# Mutating an antibody against a ribonuclease P protein

The target is the protein component of ribonuclease P, a tRNA-processing enzyme, from Candidatus Magasanikbacteria. The site spans strands, helices and loops, mixing hydrophobic side chains with many lysines.

Target sequence: MLLSINRLSEDRDFKRIFKFGQSFYSRNLQLKLAKKAVGQSKFGFVIGLVVSKKATIRNRLKRQVREAVRILYKNGLVKPNFDVVIKIKSSLIGADYKDIKAEVEYLLKKAGILM

Starting antibody Fv: VH: QVQLQESGPGLVKPSETLSLTCTVSGGSVSSSDSYLGWIRQPPGKGLEWIGSIEFGGFKDYNPSLKSRVTISVDTSKNQFSLKMNSMTAADTAVYYCARGEVKISSGSGHYTYNGFEYWGQGTLVTVSS VL: QSALTQPPSVSGAPGQRVAISCTGSSANIGSLDGVHWYQQLPRTAPKLLIYGNSNRPSGVPDRFSGSQSGTSASLVITGLQPEDEADYFCQSTDANLYVFVFGTGTKVTVL

Predicted structure:
Amino acid sequence: MLLSINRLSEDRDFKRIFKFGQSFYSRNLQLKLAKKAVGQSKFGFVIGLVVSKKATIRNRLKRQVREAVRILYKNGLVKPNFDVVIKIKSSLIGADYKDIKAEVEYLLKKAGILM
Amino acid sequence: QVQLQESGPGLVKPSETLSLTCTVSGGSVSSSDSYLGWIRQPPGKGLEWIGSIEFGGFKDYNPSLKSRVTISVDTSKNQFSLKMNSMTAADTAVYYCARGEVKISSGSGHYTYNGFEYWGQGTLVTVSS
Amino acid sequence: QSALTQPPSVSGAPGQRVAISCTGSSANIGSLDGVHWYQQLPRTAPKLLIYGNSNRPSGVPDRFSGSQSGTSASLVITGLQPEDEADYFCQSTDANLYVFVFGTGTKVTVL
């Protein structure tokens, strides 16, 4: 589980990242990145209701993406001082966790925040 | 009240690039609770979504057009633009810019798109030699 | 081609009720963004009438109503008036194809 100190939870943080953040794209994910002066990196995950009628499916996808980020962060592979939002697209449905993890790693590397 | 106005050439030669601009007034092009789109309508036919600046400021494109379409934003002029390469006669249409509302629950991270509430008047683009 | 099917035309006399169907799949019509409806008067831009299946924006008369069930949605106009003569389009988000998808359009004629 990603620690609470590394989770975005406030509306104003999401709005700031969406308005001012830099965008990066992969096949099934979109990433918005905003640098901050100090502090640990924080992560938020968003998913459209259109992705599935079933909340269990949407929440499972969010958990799988979050878990991929958690592993990289726990292993010291993610730079500090960034606020990050990852947008999950419906094309991620049915993806194997191994592929989700590889895509998250690719996207963080593309964003320049992977050690 | 939000208003949208398209501008750009009405005539484009085959194989050339279309460049259109949408000027927004009464609202910001970079609002986190809205999205902006380009939609076209061939004469006497239906509506086709081209692409949009979607929730979070991300760009998404109709897959059938993606290889030749670019959408961009100029926040200083409060405008967003469409560039479409390699125009053909099949691209002759009225081009609209439009704006709709996005609802997000920050606690759950779920969001939805409401329909396009605001439309420009449309600009006819003819592709002819 | 469009993923959402509408009848090409419907007609009614003033004061009557007309219904316009919009048919697709569970991935578009059935998605939680819902179905939106637009009115397009001749040579004008579309105007949003209904969003999210059944919600009316401010300024849209309550004689326009929308509903969705299964893979079909419906726009109903009661008390049909001459100014309602226009083209009507449905629109949804297709979860599988990542597109905003429009219907084929329906011409409403007031007799």

Heavy-chain residues are marked HC and light-chain residues LC; unmarked residues are the target's. Numbering runs sequentially along each chain. All structures and outcomes are computed, and none has been tested experimentally. Each candidate is built on and compared with the working design, the best so far.

## Candidate 1

HC Y111 in CDR-H3 packs against V46, I47, G48 and K87, and its backbone hydrogen-bonds with those of I47 and L49. Is predicted binding better after HC Y111S, or not?

It is far worse, and no reliable pose emerges. Serine probably leaves too much of this surface uncovered.

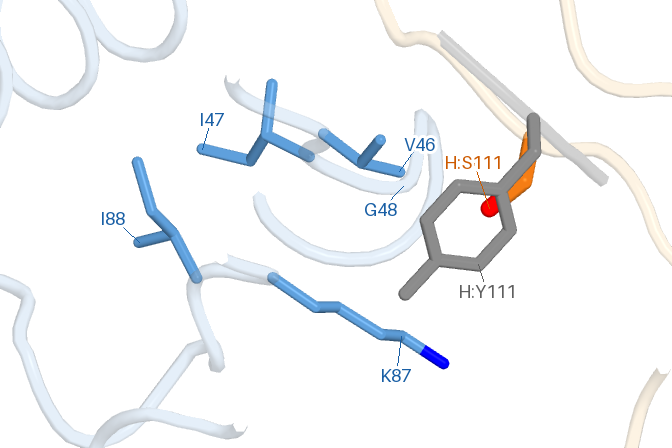
HC Y111S near V46, I47, G48 and K87, with the old side chain gray, the new orange and target residues blue. The close-ups each come from a single predicted structure, whose polar contacts are dashed; only those that persist from model to model count as bonds in the text.

## Candidate 2

HC G57 in CDR-H2 grazes Y25 and K32, while HC H110 in CDR-H3 rests on I47 and L49. Does HC G57N/H110R bring stronger predicted binding?

No, it weakens sharply, with no dependable pose. Arginine may be repelled by nearby R58 and K62, but either mutation could be responsible.

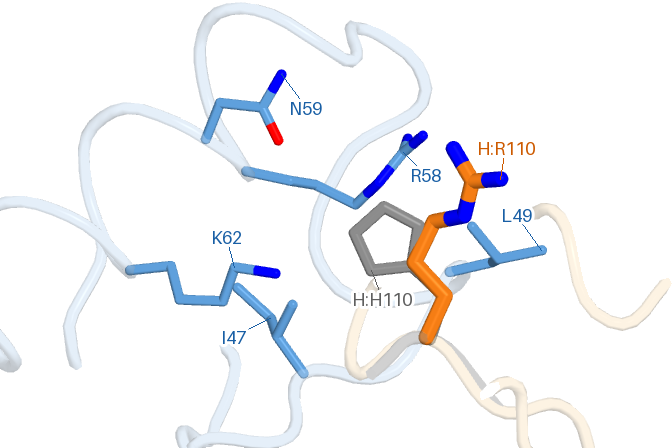
HC H110R near I47, L49, R58 and K62.

## Candidate 3

HC F58 in CDR-H2 lies across S23, Y25, Q30, L31, K32 and K87. Does HC F58T enhance predicted affinity?

No, it is comparable. Threonine hydrogen-bonds to Q30, and new contacts elsewhere, including HC S32 against K19, may offset the lost packing.

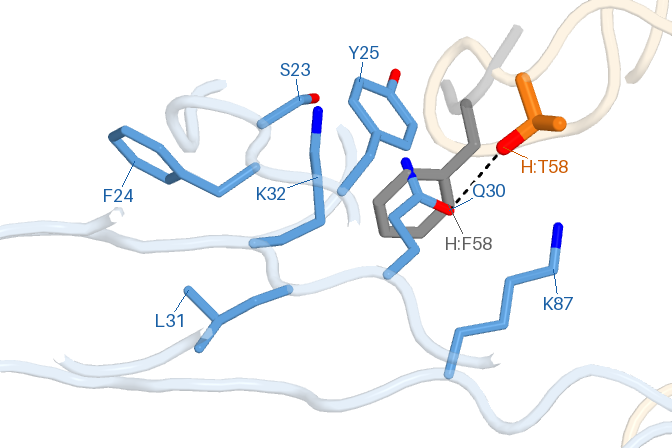
HC F58T near Y25, Q30, K32 and K87.

## Candidate 4

LC Y98 in CDR-L3 only brushes K89 and S90. Does LC Y98N compromise predicted binding?

No, it stays about level. Asparagine still skims K89, and the ring apparently contributes little in this design.

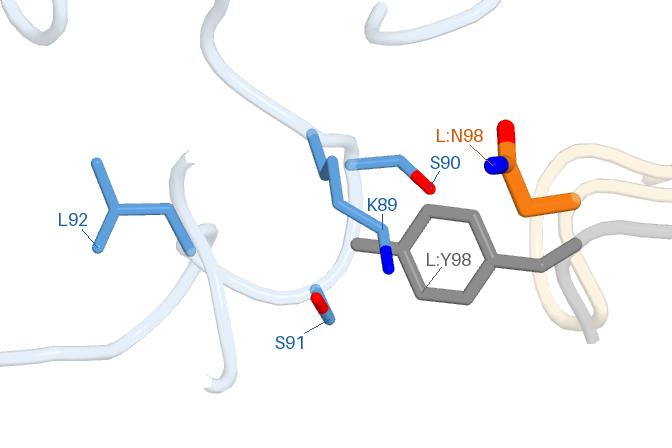
LC Y98N near K89 and S90.

## Candidate 5

HC Y111 covers V46 through G48 and touches K87. Is modelled binding better after HC Y111V?

It is much worse, and the complex cannot be placed with confidence. Valine is hydrophobic but probably lacks the ring's reach.

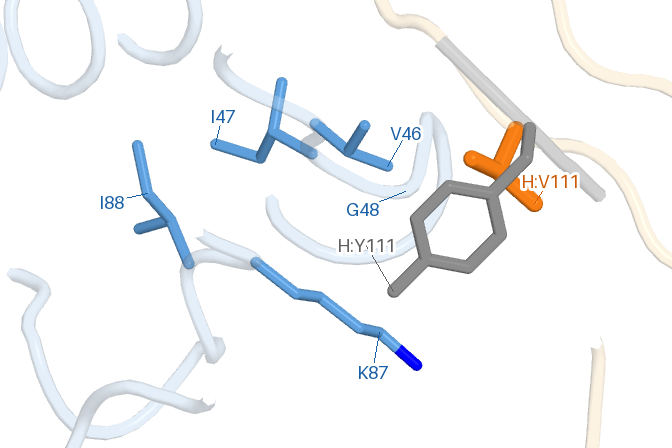
HC Y111V near V46, I47, G48 and K87.

## Candidate 6

HC S106 in CDR-H3 touches and hydrogen-bonds to D11, and LC S31 in CDR-L1 barely reaches V50. Does HC S106I/LC S31N strengthen predicted binding?

Yes, and this becomes the working design. Isoleucine packs against D11 without the hydrogen bond. LC N31, LC D33 and LC Y98 close around V50, and HC H110 gains a hydrogen bond to R58. Better burial of V50 may help, though neither mutation is tested alone.

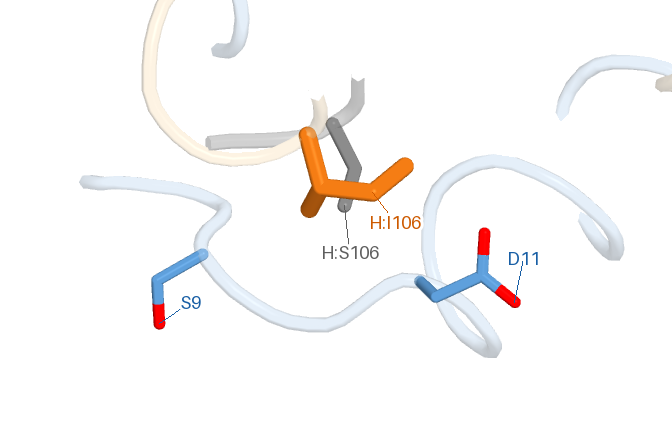
HC S106I near S9 and D11.

## Candidate 7

HC H110 now packs against I47, L49 and R58 and hydrogen-bonds to R58 and N59. Does HC H110Y enhance computed affinity?

No, it is similar. Tyrosine preserves the packing and the bond to N59, suggesting that the bond to R58 is dispensable.

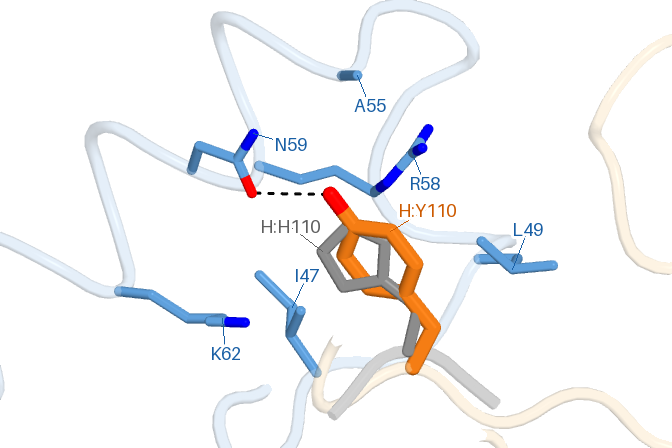
HC H110Y near I47, L49, R58 and N59.

## Candidate 8

HC H110 sits against I47, L49 and R58, and LC Y98 now touches V50 and K89. Does HC H110Y/LC Y98K compromise predicted binding?

Yes, it does. Lysine keeps K89 but loses V50, and the HC F55 backbone loses its hydrogen bond to K87. Since HC H110Y alone is neutral, the likely cause is the lysine, a positive charge beside K89.

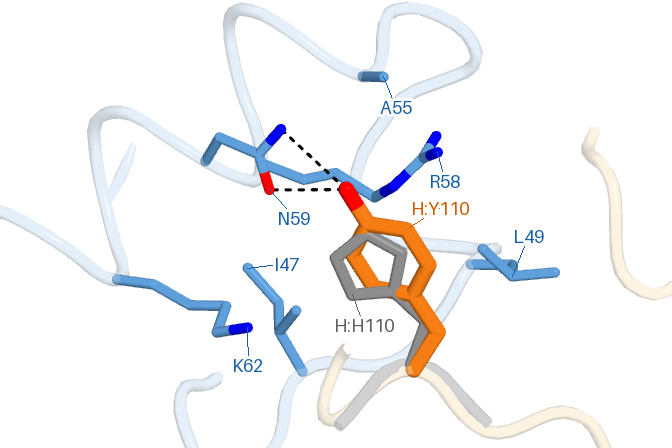
HC H110Y near L49, R58 and N59.

## Candidate 9

HC F55 in CDR-H2 packs against F18 and V46, its backbone bonded to K87, while LC Y98 touches V50 and K89. Is predicted binding better after HC F55L/LC Y98R?

It is worse. Leucine retains only F18, and arginine packs against K89 and S90, bringing like charges together. Both lost packing and repulsion could contribute.

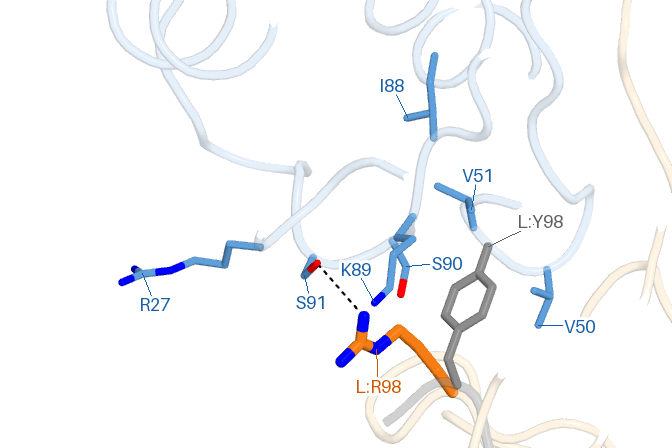
LC Y98R near V50, K89 and S90.

## Candidate 10

HC F58 spans the strand surface around Y25, Q30 and K32. Does HC F58N bring stronger modelled binding?

No, it falls steeply, leaving no trustworthy pose. The contacts do not explain why threonine is tolerated, in the starting design, while asparagine is not.

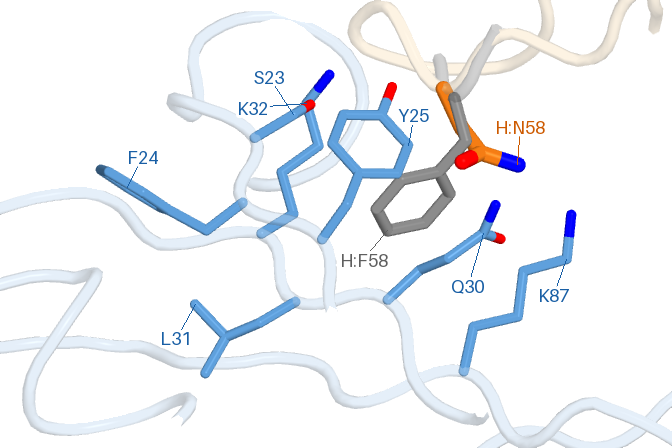
HC F58N, laid onto the earlier design's pose, near Y25, Q30, K32 and K87.

## Candidate 11

HC Y113 in CDR-H3 hydrogen-bonds to K87, as the backbone of LC G30 in CDR-L1 does to K53. Does HC Y113L/LC G30V enhance predicted affinity?

No, it is greatly diminished. Leucine makes no lasting contact, valine merely packs against K53, and HC F55 and HC Y111 both let go of K87. Losing these lysine contacts may be the cost, but the mutations cannot be separated.

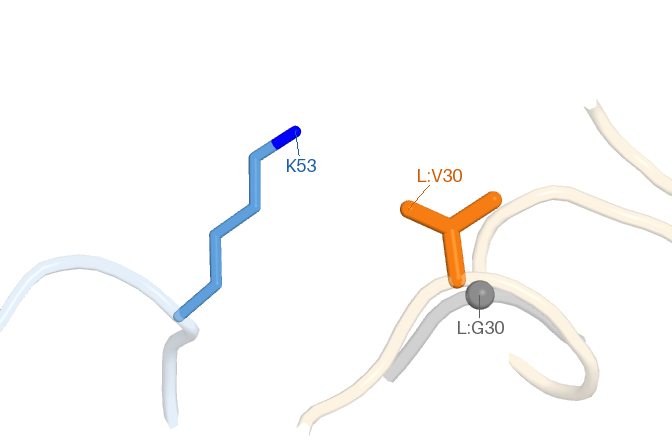
LC G30V near K53.

## Candidate 12

HC Y111 lies on V46, I47, G48 and K87. Does HC Y111H compromise predicted binding?

Yes, severely, and no convincing pose is found. Even a smaller, more polar ring seems unable to replace tyrosine.

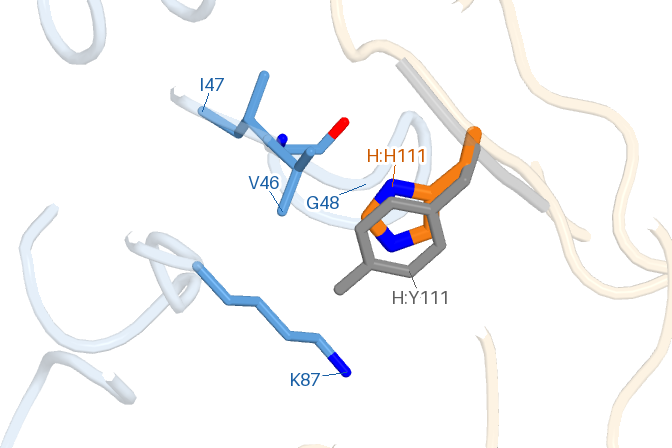
HC Y111H near V46, I47, G48 and K87.

## Candidate 13

HC G56 in CDR-H2 offers only a backbone hydrogen bond to K32. Is computed binding better after HC G56L?

Better, yes, and the mutation is carried forward. Leucine keeps that bond and reaches F14 and V85. Covering this hydrophobic patch probably outweighs the contacts that HC F55 loses with F18 and K87, and HC Y111 with K87.

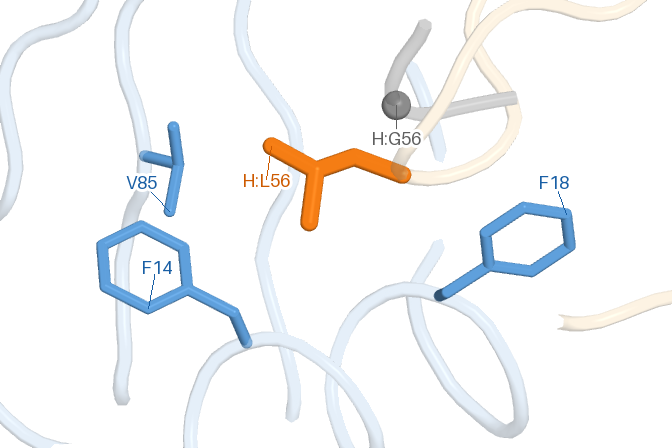
HC G56L near F14, F18 and V85.

## Candidate 14

HC I104 in CDR-H3 scarcely touches V46. Does HC I104F bring stronger predicted binding?

Yes, and it joins the working design. The ring packs against F14 and V46, likely filling space that isoleucine leaves open, and HC Y111 regains K87.

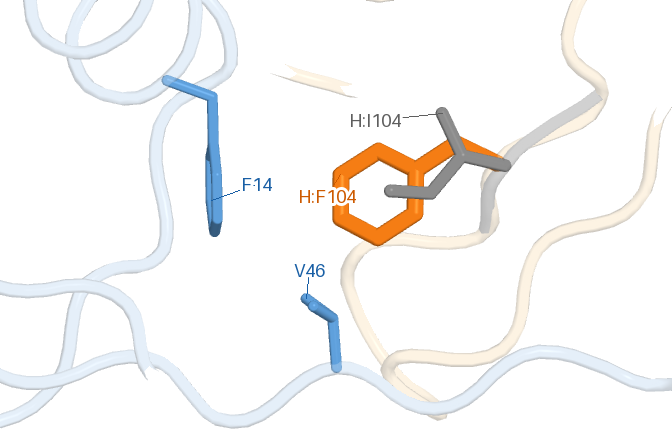
HC I104F near F14 and V46.

## Candidate 15

HC F104 now rests against F14 and V46. Does HC F104Y enhance modelled affinity?

No, it is diminished. Tyrosine keeps V46 but loses F14, perhaps because its hydroxyl fits poorly in this nonpolar spot.

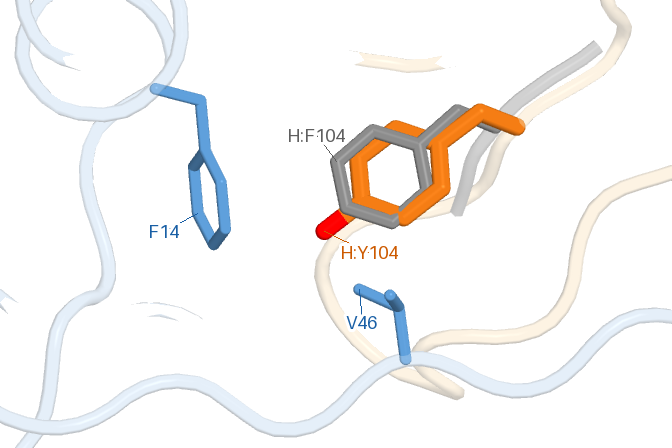
HC F104Y near F14 and V46.

## Candidate 16

HC L56 covers F14 and V85. Does HC L56R compromise predicted binding?

Yes, heavily. Arginine abandons both for F18, which HC S30 no longer touches. A charged side chain probably cannot settle into the hydrophobic patch.

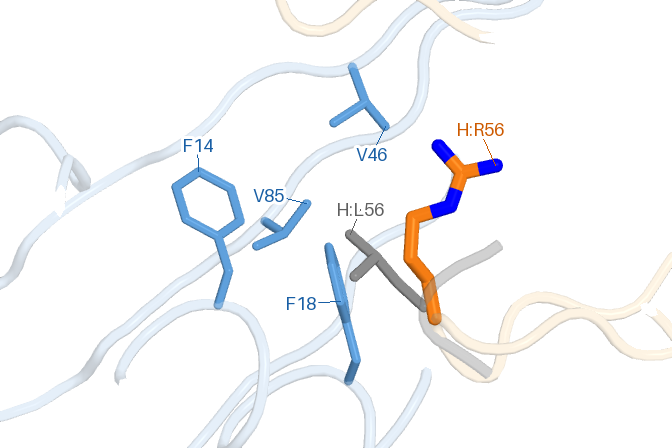
HC L56R near F14, F18, V46 and V85.

## Candidate 17

HC H110 packs against I47, L49 and R58 and hydrogen-bonds to N59. Is predicted binding better after HC H110T?

Not better; it is about unchanged. Threonine touches only L49, so histidine's other contacts appear to add little.

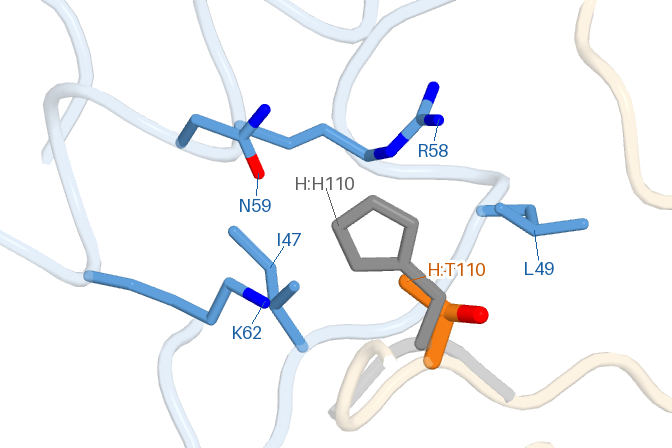
HC H110T near I47, L49, R58 and N59.

## The resulting design

Candidate 14 is the best overall, carrying HC G56L/I104F/S106I and LC S31N. It is predicted to bind far better than the starting design, with a confidently modelled interface.

Final sequence: VH: QVQLQESGPGLVKPSETLSLTCTVSGGSVSSSDSYLGWIRQPPGKGLEWIGSIEFLGFKDYNPSLKSRVTISVDTSKNQFSLKMNSMTAADTAVYYCARGEVKFSIGSGHYTYNGFEYWGQGTLVTVSS VL: QSALTQPPSVSGAPGQRVAISCTGSSANIGNLDGVHWYQQLPRTAPKLLIYGNSNRPSGVPDRFSGSQSGTSASLVITGLQPEDEADYFCQSTDANLYVFVFGTGTKVTVL

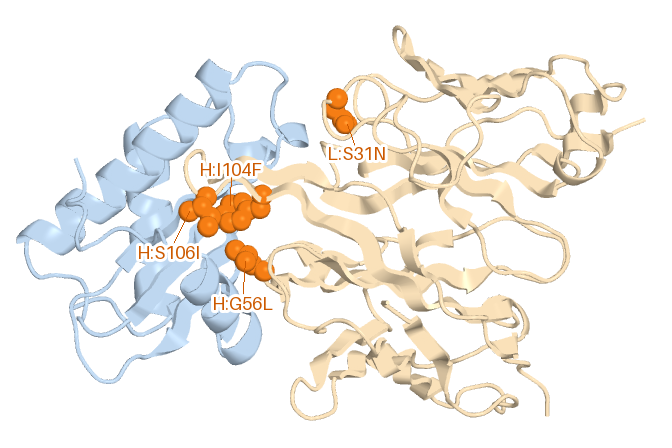
The whole final complex, with the target pale blue, the binder pale orange and side chains that differ from the start as orange spheres.

## What the target asks of a binder

The predictions favor tyrosine at HC 111, lying over V46 through G48 while its backbone pairs with I47 and L49; serine, valine and histidine all fall far short. They also favor nonpolar cover for F14, V46 and V85, with leucine at HC 56 and phenylalanine at HC 104. HC I106 by D11 and LC N31 by V50 are supported only as a pair.

HC F58 covers the strands around Y25 and K32 and is best retained, although threonine can stand in within the starting design. HC 110 is more permissive, accepting histidine, tyrosine or threonine.

The predictions argue against arginine at HC 56, tyrosine at HC 104, asparagine at HC 58 and positive charge at LC 98 beside K89. Replacing HC Y113 and LC G30 together is also strongly disfavored.